# Computed Single and Paired Replacements in a Nanobody Against a Gammaproteobacterial DNA-Binding Protein

The target is a DNA-binding protein from Gammaproteobacteria; the chain shown may be one domain of it. The binder is a nanobody, a single antibody domain that reaches its target mainly through three loops, CDR1 to CDR3.

Target sequence: MDHLQAHQYFLNKPEATVSQPFGEGVDVYKVKGKMFATLALGKDMGGENSNIWRINLKCDPDEAQALRDIFSSVLPGYHMNKRLWNTVLLDGSIPQGEIERMIDNSYLLVVKKMPKKAQTSLLYQLH

Starting binder sequence: EVQLVESGGGVVQPGGSLRLSCVASRIIVSTHTMAWYRQTPGNQRDWLATILADGTLKYADSVKGRFTVSRDNAKNTVYLQMNSLRPEDTALYYCRDLNNKYWGQGTLVTVSS

This is the structural model for those sequences.
């Protein structure tokens, strides 16, 4: 999955919006005002991860650690709560289907904290 | 309602082999990322091996070369073949579907003389 595919996949989520609240260079994706993903070109990350597109995704802490153990390109959330967020490098090392699952899980974690009426509407649109 | 049932644990001598099974219900294992973990008393669960939906295999360094993860899609079952077992491999072994927060109840492996 490349950064253009990731962008499209985020925006295909029900009621997803994109903005740049931190300035240019970081796209932030929200559903009903709640952030579920970011997309940025990696600069100043230190070391060999510079100039690689990255996404930040919300994740259960237990699963976040599991994904970091399995994939070298899954890192603690960059400029995010490292317990609740992962950074995923879009370096081609992770199968597209696995990145899509991580995105789906991030979106669902955000939706599940909403009032039931909002959850029902969004989950219906997902099918 | 997802259920993962591990079996195949037991007592084995050092150098021996065991094959663990994880039978899944309410999911199709071939479309999920399935993983094996183990836990010793008083410690966190350690990741061992993963089979991705596309069949890609990943292993922790501590078991690489000794353990093999596989699946049988017709039986909706994931396997862990454990060879060259050591006393340090004594633990409760768990199967996990990474897309769900559900764990099986575990199967005990004891490696002792």
């Amino acid at each position: 999955m490349d950064h253009l595919q990731a962008h499209q996949y985020f925006l295909n989520k029900p009621e997803a919006t994109v903005s740049q609240p931190f300035g240019e260079g970081v796209d932030v994706y929200k559903v009903k005002g709640k952030m579920f993903a970011t997309l940025a070109l990696g600069k100043d990350m230190g070391g060999e991860n510079s100039n690689i597109w990255r996404i930040n995704l919300k994740c259960d802490p237990d699963e976040a650690q599991a994904l970091r153990d399995i994939f070298s390109s899954v890192l603690p959330g960059y400029h995010m709560n490292k317990r609740l967020w992962n950074t995923v490098l879009l370096d081609g090392s992770i199968p597209q289907g696995e990145i899509e699952r991580m995105i789906d899980n991030s979106y669902l974690l955000v939706v599940k904290k909403m009032p039931k009426k909002a959850q029902t509407s969004l989950l219906y649109q997902l099918h | 309602e997802v259920q993962l049932v591990e079996s195949g644990g037991g007592v084995v001598q050092p150098g021996g082999s065991l094959r663990l099974s994880c039978v899944a219900s309410r999911i199709i294992v071939s479309t999920h990322t399935m993983a094996w973990y183990r836990q010793t008393p008083g410690n966190q669960r350690d990741w061992l091996a993963t089979i991705l939906a596309d069949g890609t295999l990943k292993y922790a360094d501590s078991v690489k070369g000794r353990f093999t993860v596989s699946r049988d899609n017709a039986k909706n079952t994931v396997y862990l073949q454990m060879n060259s077992l050591r006393p340090e491999d004594t633990a409760l072994y768990y199967c996990r579907d990474l897309n769900n927060k559900y764990w099986g109840q575990g199967t005990l492996v004891t490696v002792s003389s």

Residues are numbered sequentially along each chain as shown, not by an antibody scheme. All structures here are models, and every statement about binding is a prediction that rests on a computed score of the interface, not on a measurement.

The site on the target is mostly helical and mixes two characters. Acidic residues (D60, D62, E63, D69, E98) sit near a greasy patch that includes I70, F71 and P95, while R101 and K112 add positive charge. In the starting model, binder T33 in CDR1 hydrogen-bonds to target E98. Framework W47 lies on D69 and I70. In CDR2, T50 touches I70, L52 covers F71 and P95, D54 meets P95, and K58 rests on I70 and F71. In CDR3, R96 forms a salt bridge with D62, N99 lies on R101, and K101 pairs with D60.

Each candidate below changes the template, meaning the best-ranked design so far.

## 1. Candidate L52H

This replacement puts histidine in place of leucine in CDR2. In the template, L52 covers target F71 and P95, a nonpolar contact. On the matter of L52H, binding is predicted to suffer badly, and the template stays as it was. The model finds no reliable placement for H52, so no new contacts can be read. A plausible reason is that the more polar histidine is a poorer partner for this greasy surface.

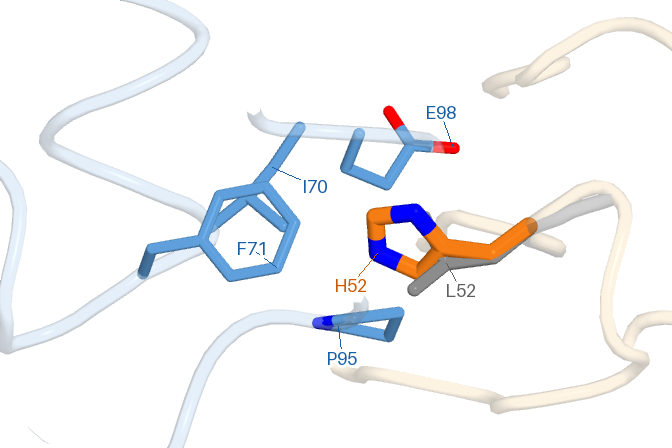
L52H laid onto the earlier design's pose, with the old side chain gray, the new one orange, and target residues I70, F71, P95 and E98 blue. Throughout, dashed lines are the polar contacts of just the one model drawn; the discussion ignores those that don't recur across predictions.

## 2. Candidate T33V, T50V

Two threonines become valines, one in CDR1 and one in CDR2. T33 hydrogen-bonds to target E98, and T50 touches I70. Introducing T33V and T50V together into the binder is predicted to raise its affinity for the target, and the pair becomes the new template. V33 gives up the bond to E98 and rests on R101 instead, while V50 keeps its contact with I70. The salt bridge between binder R96 and target D62 disappears. Valine's nonpolar side chain plausibly suits I70, but the two changes are not separated here.

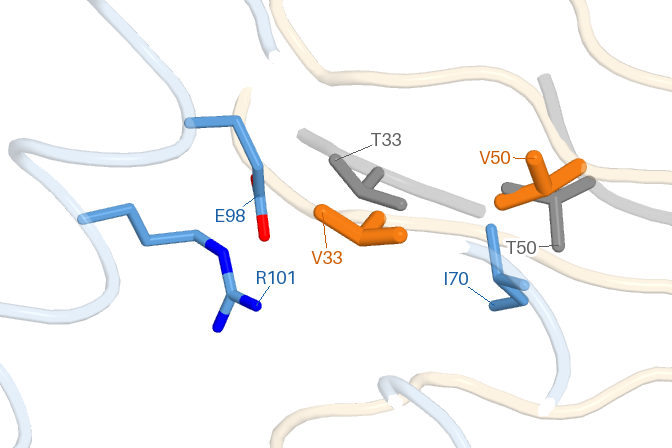
T33V and T50V beside target residues I70, E98 and R101.

## 3. Candidate V50I

Isoleucine is one carbon larger than the template's V50, which lies against target I70. Introduced into the template, V50I is predicted to produce a large loss in binding to the target, so V50 stays. The model no longer gives a trustworthy position for residue 50. Since both side chains are nonpolar, the likelier problem is size: there may be little spare room at this point in CDR2.

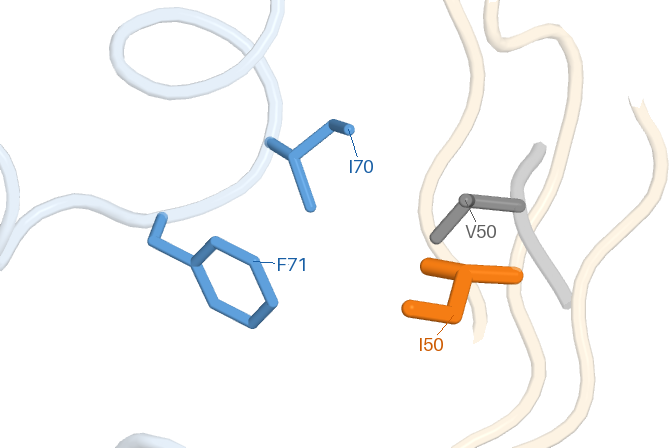
V50I beside target residues I70 and F71.

## 4. Candidate D54Y

D54, in CDR2, has only a marginal contact with target P95. The replacement exchanges its small, negatively charged side chain for a large aromatic one. On the matter of D54Y, binding is predicted to suffer, and the aspartate is kept. Y54 now lies against target G97. Glycine has no side chain to offer a bulky ring, which may be why the added surface brings no predicted benefit.

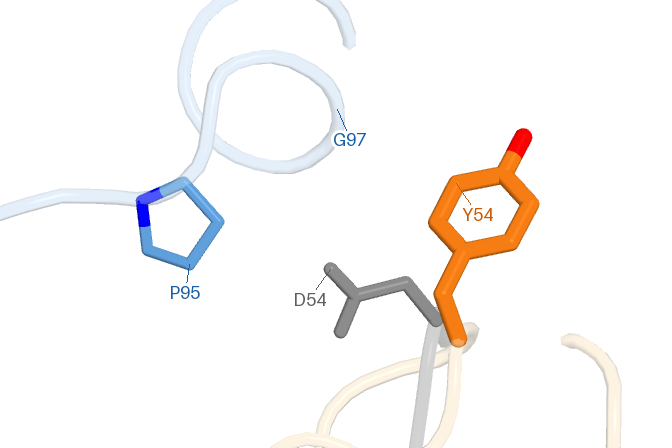
D54Y beside target residues P95 and G97.

## 5. Candidate V33T, K58Y

This candidate returns position 33 to threonine and places tyrosine at position 58 in CDR2. In the template, V33 rests on target R101, and K58 lies across I70 and F71. Introducing V33T and K58Y together into the binder is predicted to raise its affinity for the target, and both carry forward. T33 hydrogen-bonds to E98 and R101 while still touching R101. Y58 covers the same two residues as the lysine did. Nearby, W47 gains contact with A66 and a hydrogen bond to D69, while L52 moves from F71 to E98. An aromatic ring is plausibly a better match than a charged lysine for I70 and F71, though the pair cannot show how much each change contributes.

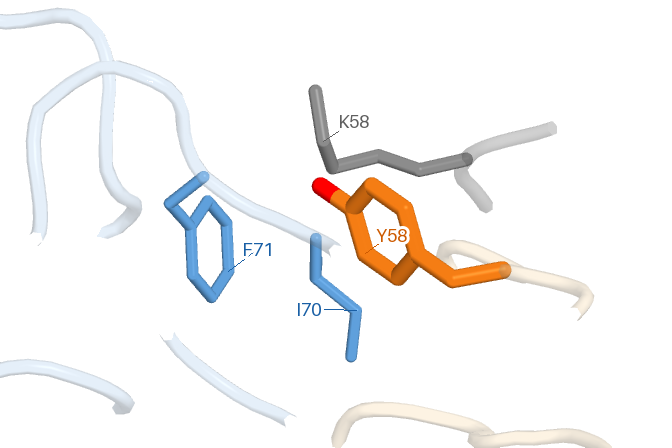
K58Y beside target residues I70 and F71.

## 6. Candidate K101S

K101, in CDR3, touches target D60 and forms a salt bridge with it. Serine is shorter and uncharged. Introduced into the template, K101S is predicted to produce a gain in binding to the target, and S101 carries forward. Serine keeps a link to D60 as a hydrogen bond, but the salt bridge is gone, and so is the one between R96 and D62. The listed contacts do not explain a gain that comes with two lost charge pairs.

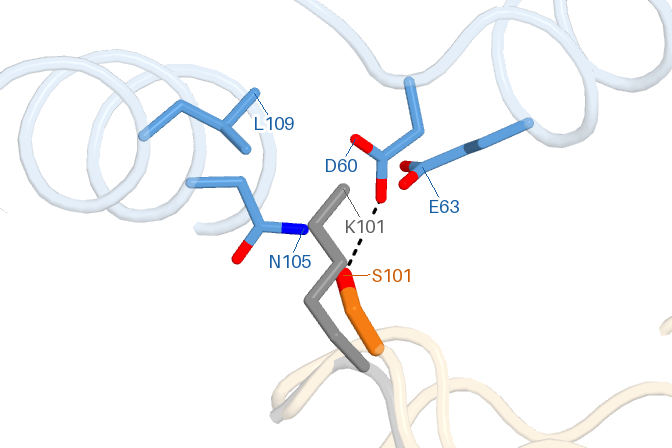
K101S beside target residues D60, E63, N105 and L109.

## 7. Candidate Y58W

Y58 covers target I70 and F71. Tryptophan is also aromatic, but larger, and it lacks tyrosine's hydroxyl group. On the matter of Y58W, binding is predicted to suffer badly, and Y58 remains. W58 keeps F71 but loses I70. Binder Y37 loses its hydrogen bond to the backbone of D62, and W47 loses both its contact with A66 and its hydrogen bond to D69. The larger ring system probably does not fit without disturbing its neighbors.

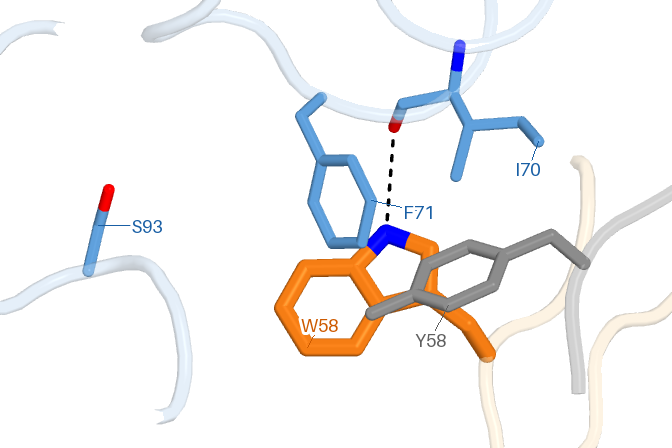
Y58W beside target residues I70, F71 and S93.

## 8. Candidate L98N

L98 sits in CDR3. Its side chain lies on target E63, and its backbone hydrogen-bonds to R101 and N105. Asparagine is similar in size but polar. Introducing L98N into the binder is predicted to lower its affinity for the target greatly, and L98 stays in the template. The model does not settle on a dependable arrangement for N98. Losing the nonpolar side chain is the simplest explanation.

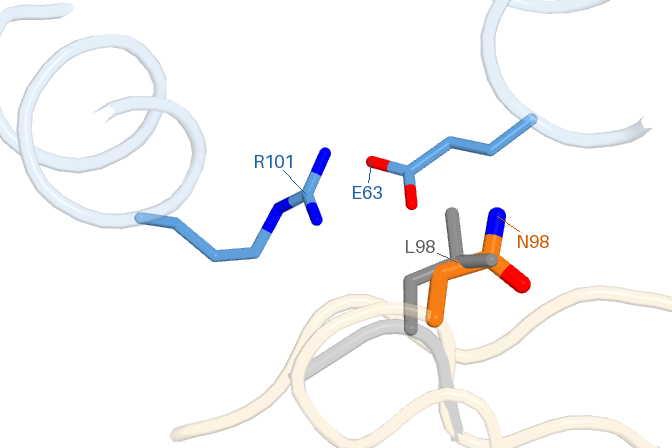
L98N laid onto the earlier design's pose, with target residues E63 and R101.

## 9. Candidate L98D

The same leucine, with the same contacts to target E63, R101 and N105, is now exchanged for aspartate, which is polar and negatively charged. Introduced into the template, L98D is predicted to produce a large loss in binding to the target, and it is not kept. Again no interpretable contacts emerge at position 98. The loss of greasy surface applies here too, and a negative charge beside E63 would be expected to add repulsion.

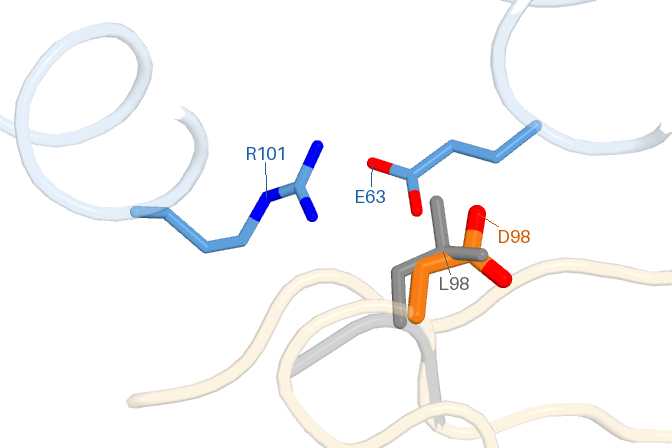
L98D laid onto the earlier design's pose, with target residues E63 and R101.

## 10. Candidate Y58T

Threonine at position 58 keeps a hydroxyl group but removes the ring that covers target I70 and F71. On the matter of Y58T, binding is predicted to suffer badly, and tyrosine is retained. The placement of T58 is too uncertain to interpret. The small side chain probably leaves much of the greasy patch uncovered.

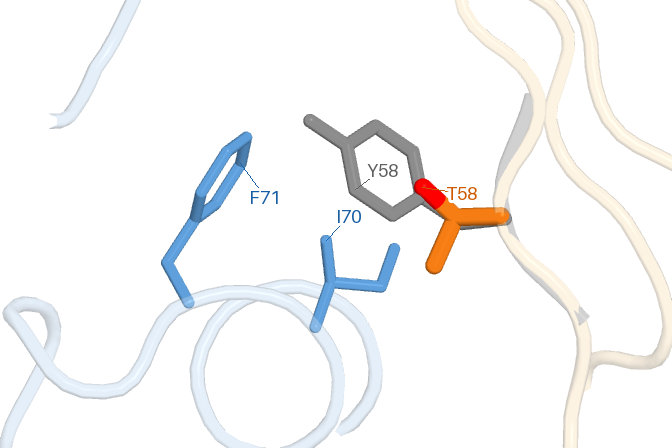
Y58T laid onto the earlier design's pose, with target residues I70 and F71.

## 11. Candidate N100L

N100 lies in CDR3 and makes no lasting contact with the target in the template. Leucine replaces its polar side chain with a nonpolar one. Introducing N100L into the binder is predicted to raise its affinity for the target, and L100 carries forward. The backbone of L100 now hydrogen-bonds to K112, the backbone of N99 does so to N105, and S101 also bonds to N105. Because the contact at position 100 comes from the backbone, the benefit may lie in how the loop settles rather than in direct contact by the leucine side chain.

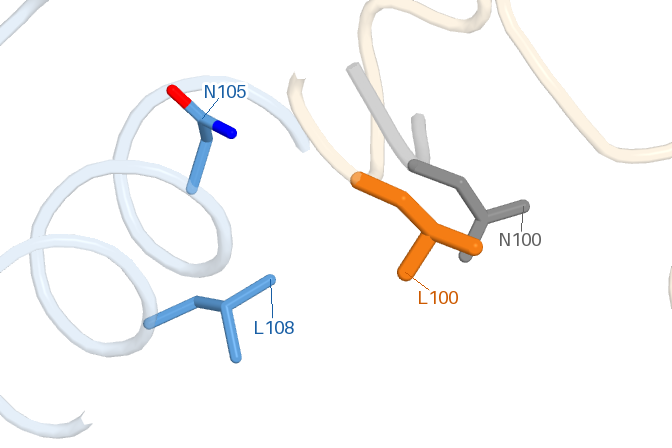
N100L beside target residues N105 and L108.

## 12. Candidate L98N, L100T

This pair brings polar side chains to two CDR3 leucines. L98 lies on target E63 and holds R101 and N105 through its backbone; L100 holds K112 through its backbone. Introduced into the template, L98N and L100T together are predicted to produce a loss in binding to the target, and neither is kept. N98 retains those backbone bonds, adds a hydrogen bond to E63 and touches R101. L52 gains P95, and R96 gains a salt bridge with E63. Against this, T100 has no lasting contact, N99 and S101 lose their bonds to N105, and Y37 loses its contact with D62. The weakened hold of the loop is a possible cause, but the two changes cannot be judged separately.

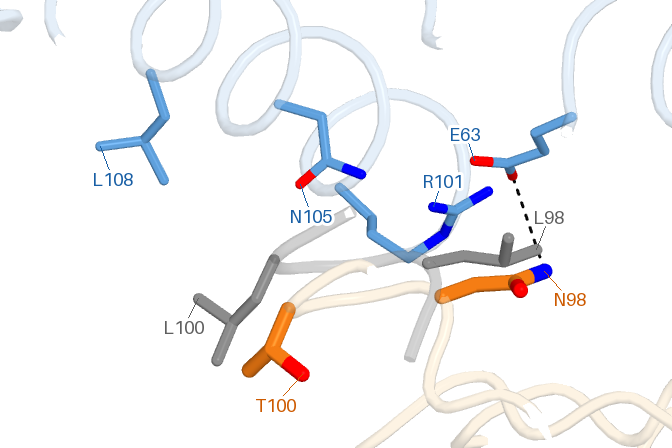
L98N and L100T beside target residues E63, R101, N105 and L108.

## 13. Candidate Y58L

Leucine at position 58 is nonpolar like much of the patch it faces, but has no ring. The template's Y58 covers target I70 and F71. On the matter of Y58L, binding is predicted to suffer badly, and Y58 remains. L58 reaches only F71. L52 gains P95, but Y37 loses its contact and hydrogen bond with D62, and W47 loses A66. Greasiness alone does not seem to replace tyrosine's broad, partly polar ring.

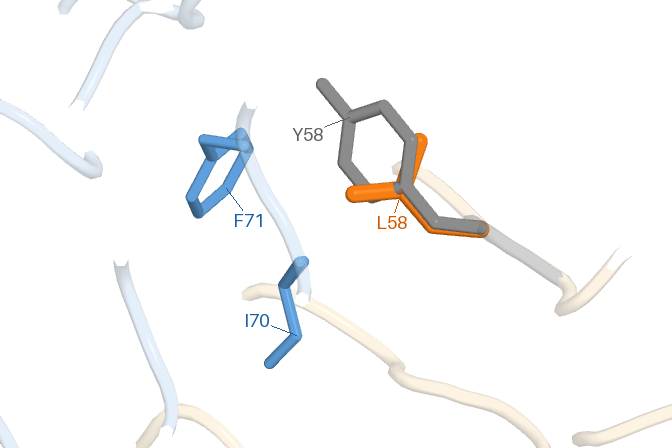
Y58L, with the old binder laid onto the new pose, beside target residues I70 and F71.

## 14. Candidate T56S

T56, in CDR2, has no lasting contact with the target, and serine is only slightly smaller. Introducing T56S into the binder is predicted to keep its affinity for the target about the same, and the template is unchanged. S56 makes no lasting contact either, although S101 gains a hydrogen bond to D60. A small change at a position away from the interface would be expected to matter little.

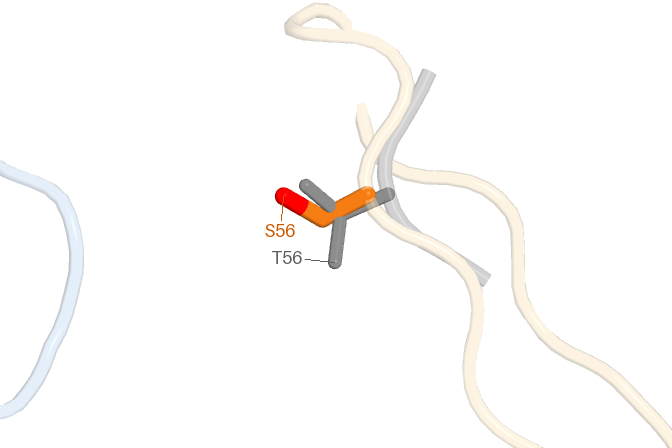
T56S, with no target residue close enough to be drawn.

## 15. Candidate N99F

N99, in CDR3, lies on target R101 and hydrogen-bonds to N105 through its backbone. Phenylalanine is larger, aromatic and nonpolar. Introduced into the template, N99F is predicted to produce a large loss in binding to the target, and N99 is kept. The model gives no firm position for F99. The bulkier side chain may be too large for this part of the loop.

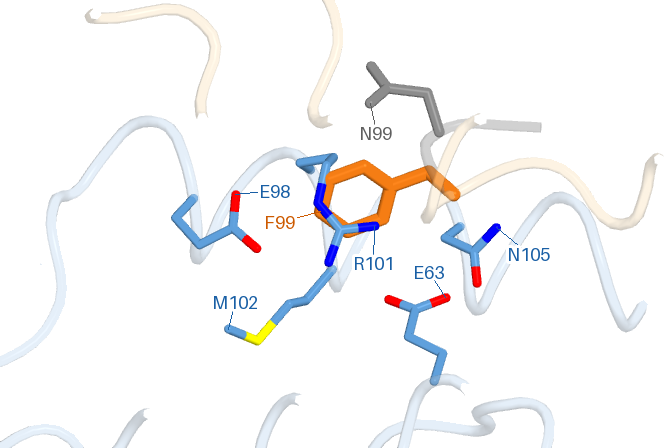
N99F laid onto the earlier design's pose, with target residues E63, E98, R101, M102 and N105.

## 16. Candidate L98I, S101G

Isoleucine replaces L98, which lies on target E63 and bonds to R101 and N105 through its backbone. Glycine replaces S101, which hydrogen-bonds to N105. On the matter of L98I with S101G, binding is predicted to suffer badly, and the template stands. The whole binder shifts. I98 moves onto A66 and I70 without its former backbone bonds, and G101 has no lasting contact. L52 gains F71 and P95, and W47 bonds to the backbone of D69, but T33 loses E98 and R101, and Y37 loses its bond to D62. Glycine has no side chain to replace serine's hydrogen bond, though the share owed to each change is unknown.

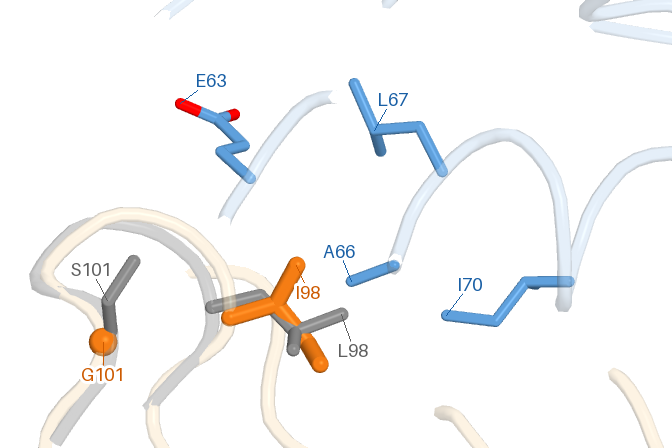
L98I and S101G, with the old binder laid onto the new pose, beside target residues E63, A66, L67 and I70.

## 17. Candidate Y58W

Tryptophan is tested again at position 58, now in a template that carries L100. Y58 still covers target I70 and F71. Introducing Y58W into the binder is predicted to lower its affinity for the target greatly, and tyrosine stays. This time the position of W58 cannot be read with confidence. Excess size remains the likely explanation, and L100 does not appear to relieve it.

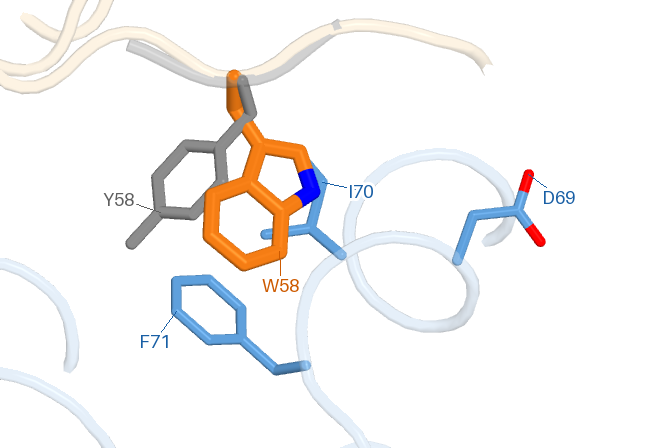
Y58W laid onto the earlier design's pose, with target residues D69, I70 and F71.

## 18. Candidate N99D, S101Y

Both replacements are in CDR3. N99 lies on target R101 and bonds to N105 through its backbone; S101 also bonds to N105. Aspartate adds a negative charge, and tyrosine adds bulk. Introduced into the template, N99D and S101Y together are predicted to produce a large loss in binding to the target, and neither carries forward. Neither new residue has a placement that can be trusted. Aspartate near R101 might look favorable on charge alone, so the contacts leave this result unexplained.

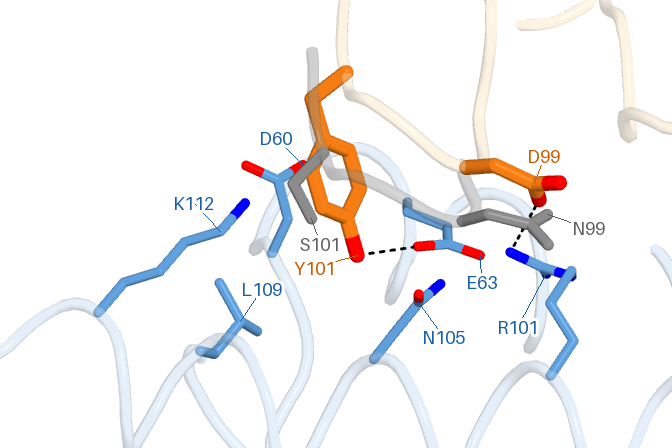
S101Y and N99D beside target residues D60, E63, R101, N105, L109 and K112.

## 19. Candidate T33R

T33 hydrogen-bonds to target E98 and touches R101. Arginine is long and positively charged. On the matter of T33R, binding is predicted to suffer, and T33 is kept. The binder shifts as R33 forms salt bridges with E63 and E98, but it also sits close to R101, which has the same charge. Y58 gains a bond to the backbone of S93, while Y37 loses its contacts with D62 and W47 loses A66. Repulsion from R101 may offset part of what the new salt bridges offer.

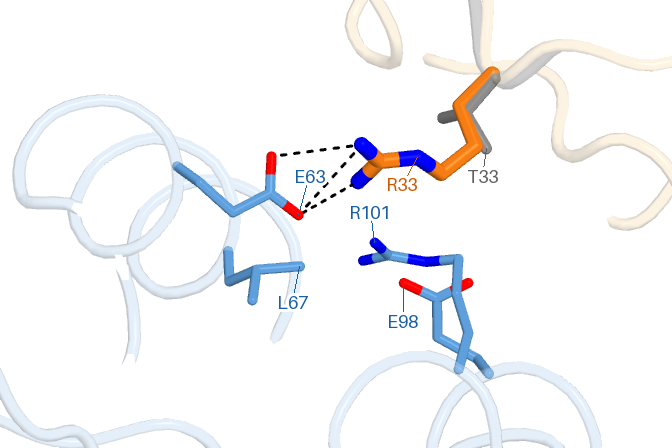
T33R, with the old binder laid onto the new pose, beside target residues E63, L67, E98 and R101.

## The best-ranked design

The best design overall is the template that came out of N100L. It differs from the starting binder by T50V, K58Y, N100L and K101S, and its predicted binding is far better.

Final binder sequence: EVQLVESGGGVVQPGGSLRLSCVASRIIVSTHTMAWYRQTPGNQRDWLAVILADGTLYYADSVKGRFTVSRDNAKNTVYLQMNSLRPEDTALYYCRDLNLSYWGQGTLVTVSS

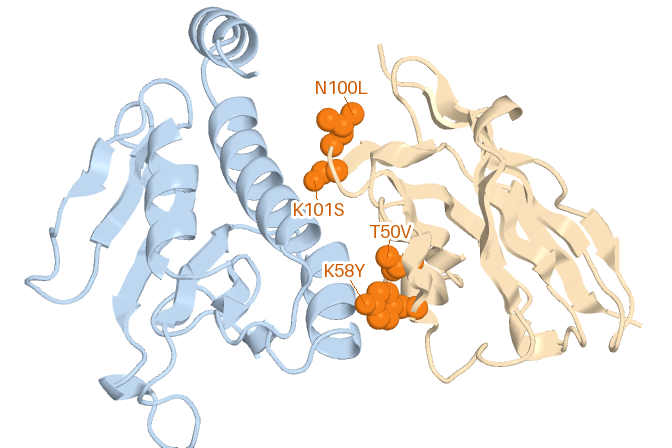
The whole final complex, with the target pale blue, the binder pale orange, and the side chains that differ from the start shown as orange spheres.

## What this target wants from a binder

The predictions favor a binder that covers the greasy patch around I70 and F71 with well-sized side chains and holds the neighboring helices through CDR3.

Position 58 gives the clearest lesson. Tyrosine is favored, while tryptophan, leucine and threonine each rank far lower, so neither an aromatic ring, a greasy side chain nor a hydroxyl group is enough alone. At position 50, a compact valine suits I70 and isoleucine appears too large, although valine's advantage over threonine was seen only alongside another change. Leucine is preferred to histidine at position 52.

In CDR3, L98 is best left alone: asparagine and aspartate are each strongly disfavored, and isoleucine ranked poorly in a pair. N99 should not become phenylalanine, and aspartate there is doubtful, having been tried only with a second change. Leucine at position 100 is favored over asparagine, apparently through backbone bonds in the loop. Serine at position 101 is favored over lysine, for reasons the contacts do not show; glycine and tyrosine there remain unseparated from their partners.

Threonine at position 33 serves E98 and R101 together, and arginine is disfavored despite its salt bridges. Whether threonine surpasses valine there is unresolved. The broader caution is that extra charge or bulk does not reliably help on this site, even where a new contact seems to invite it.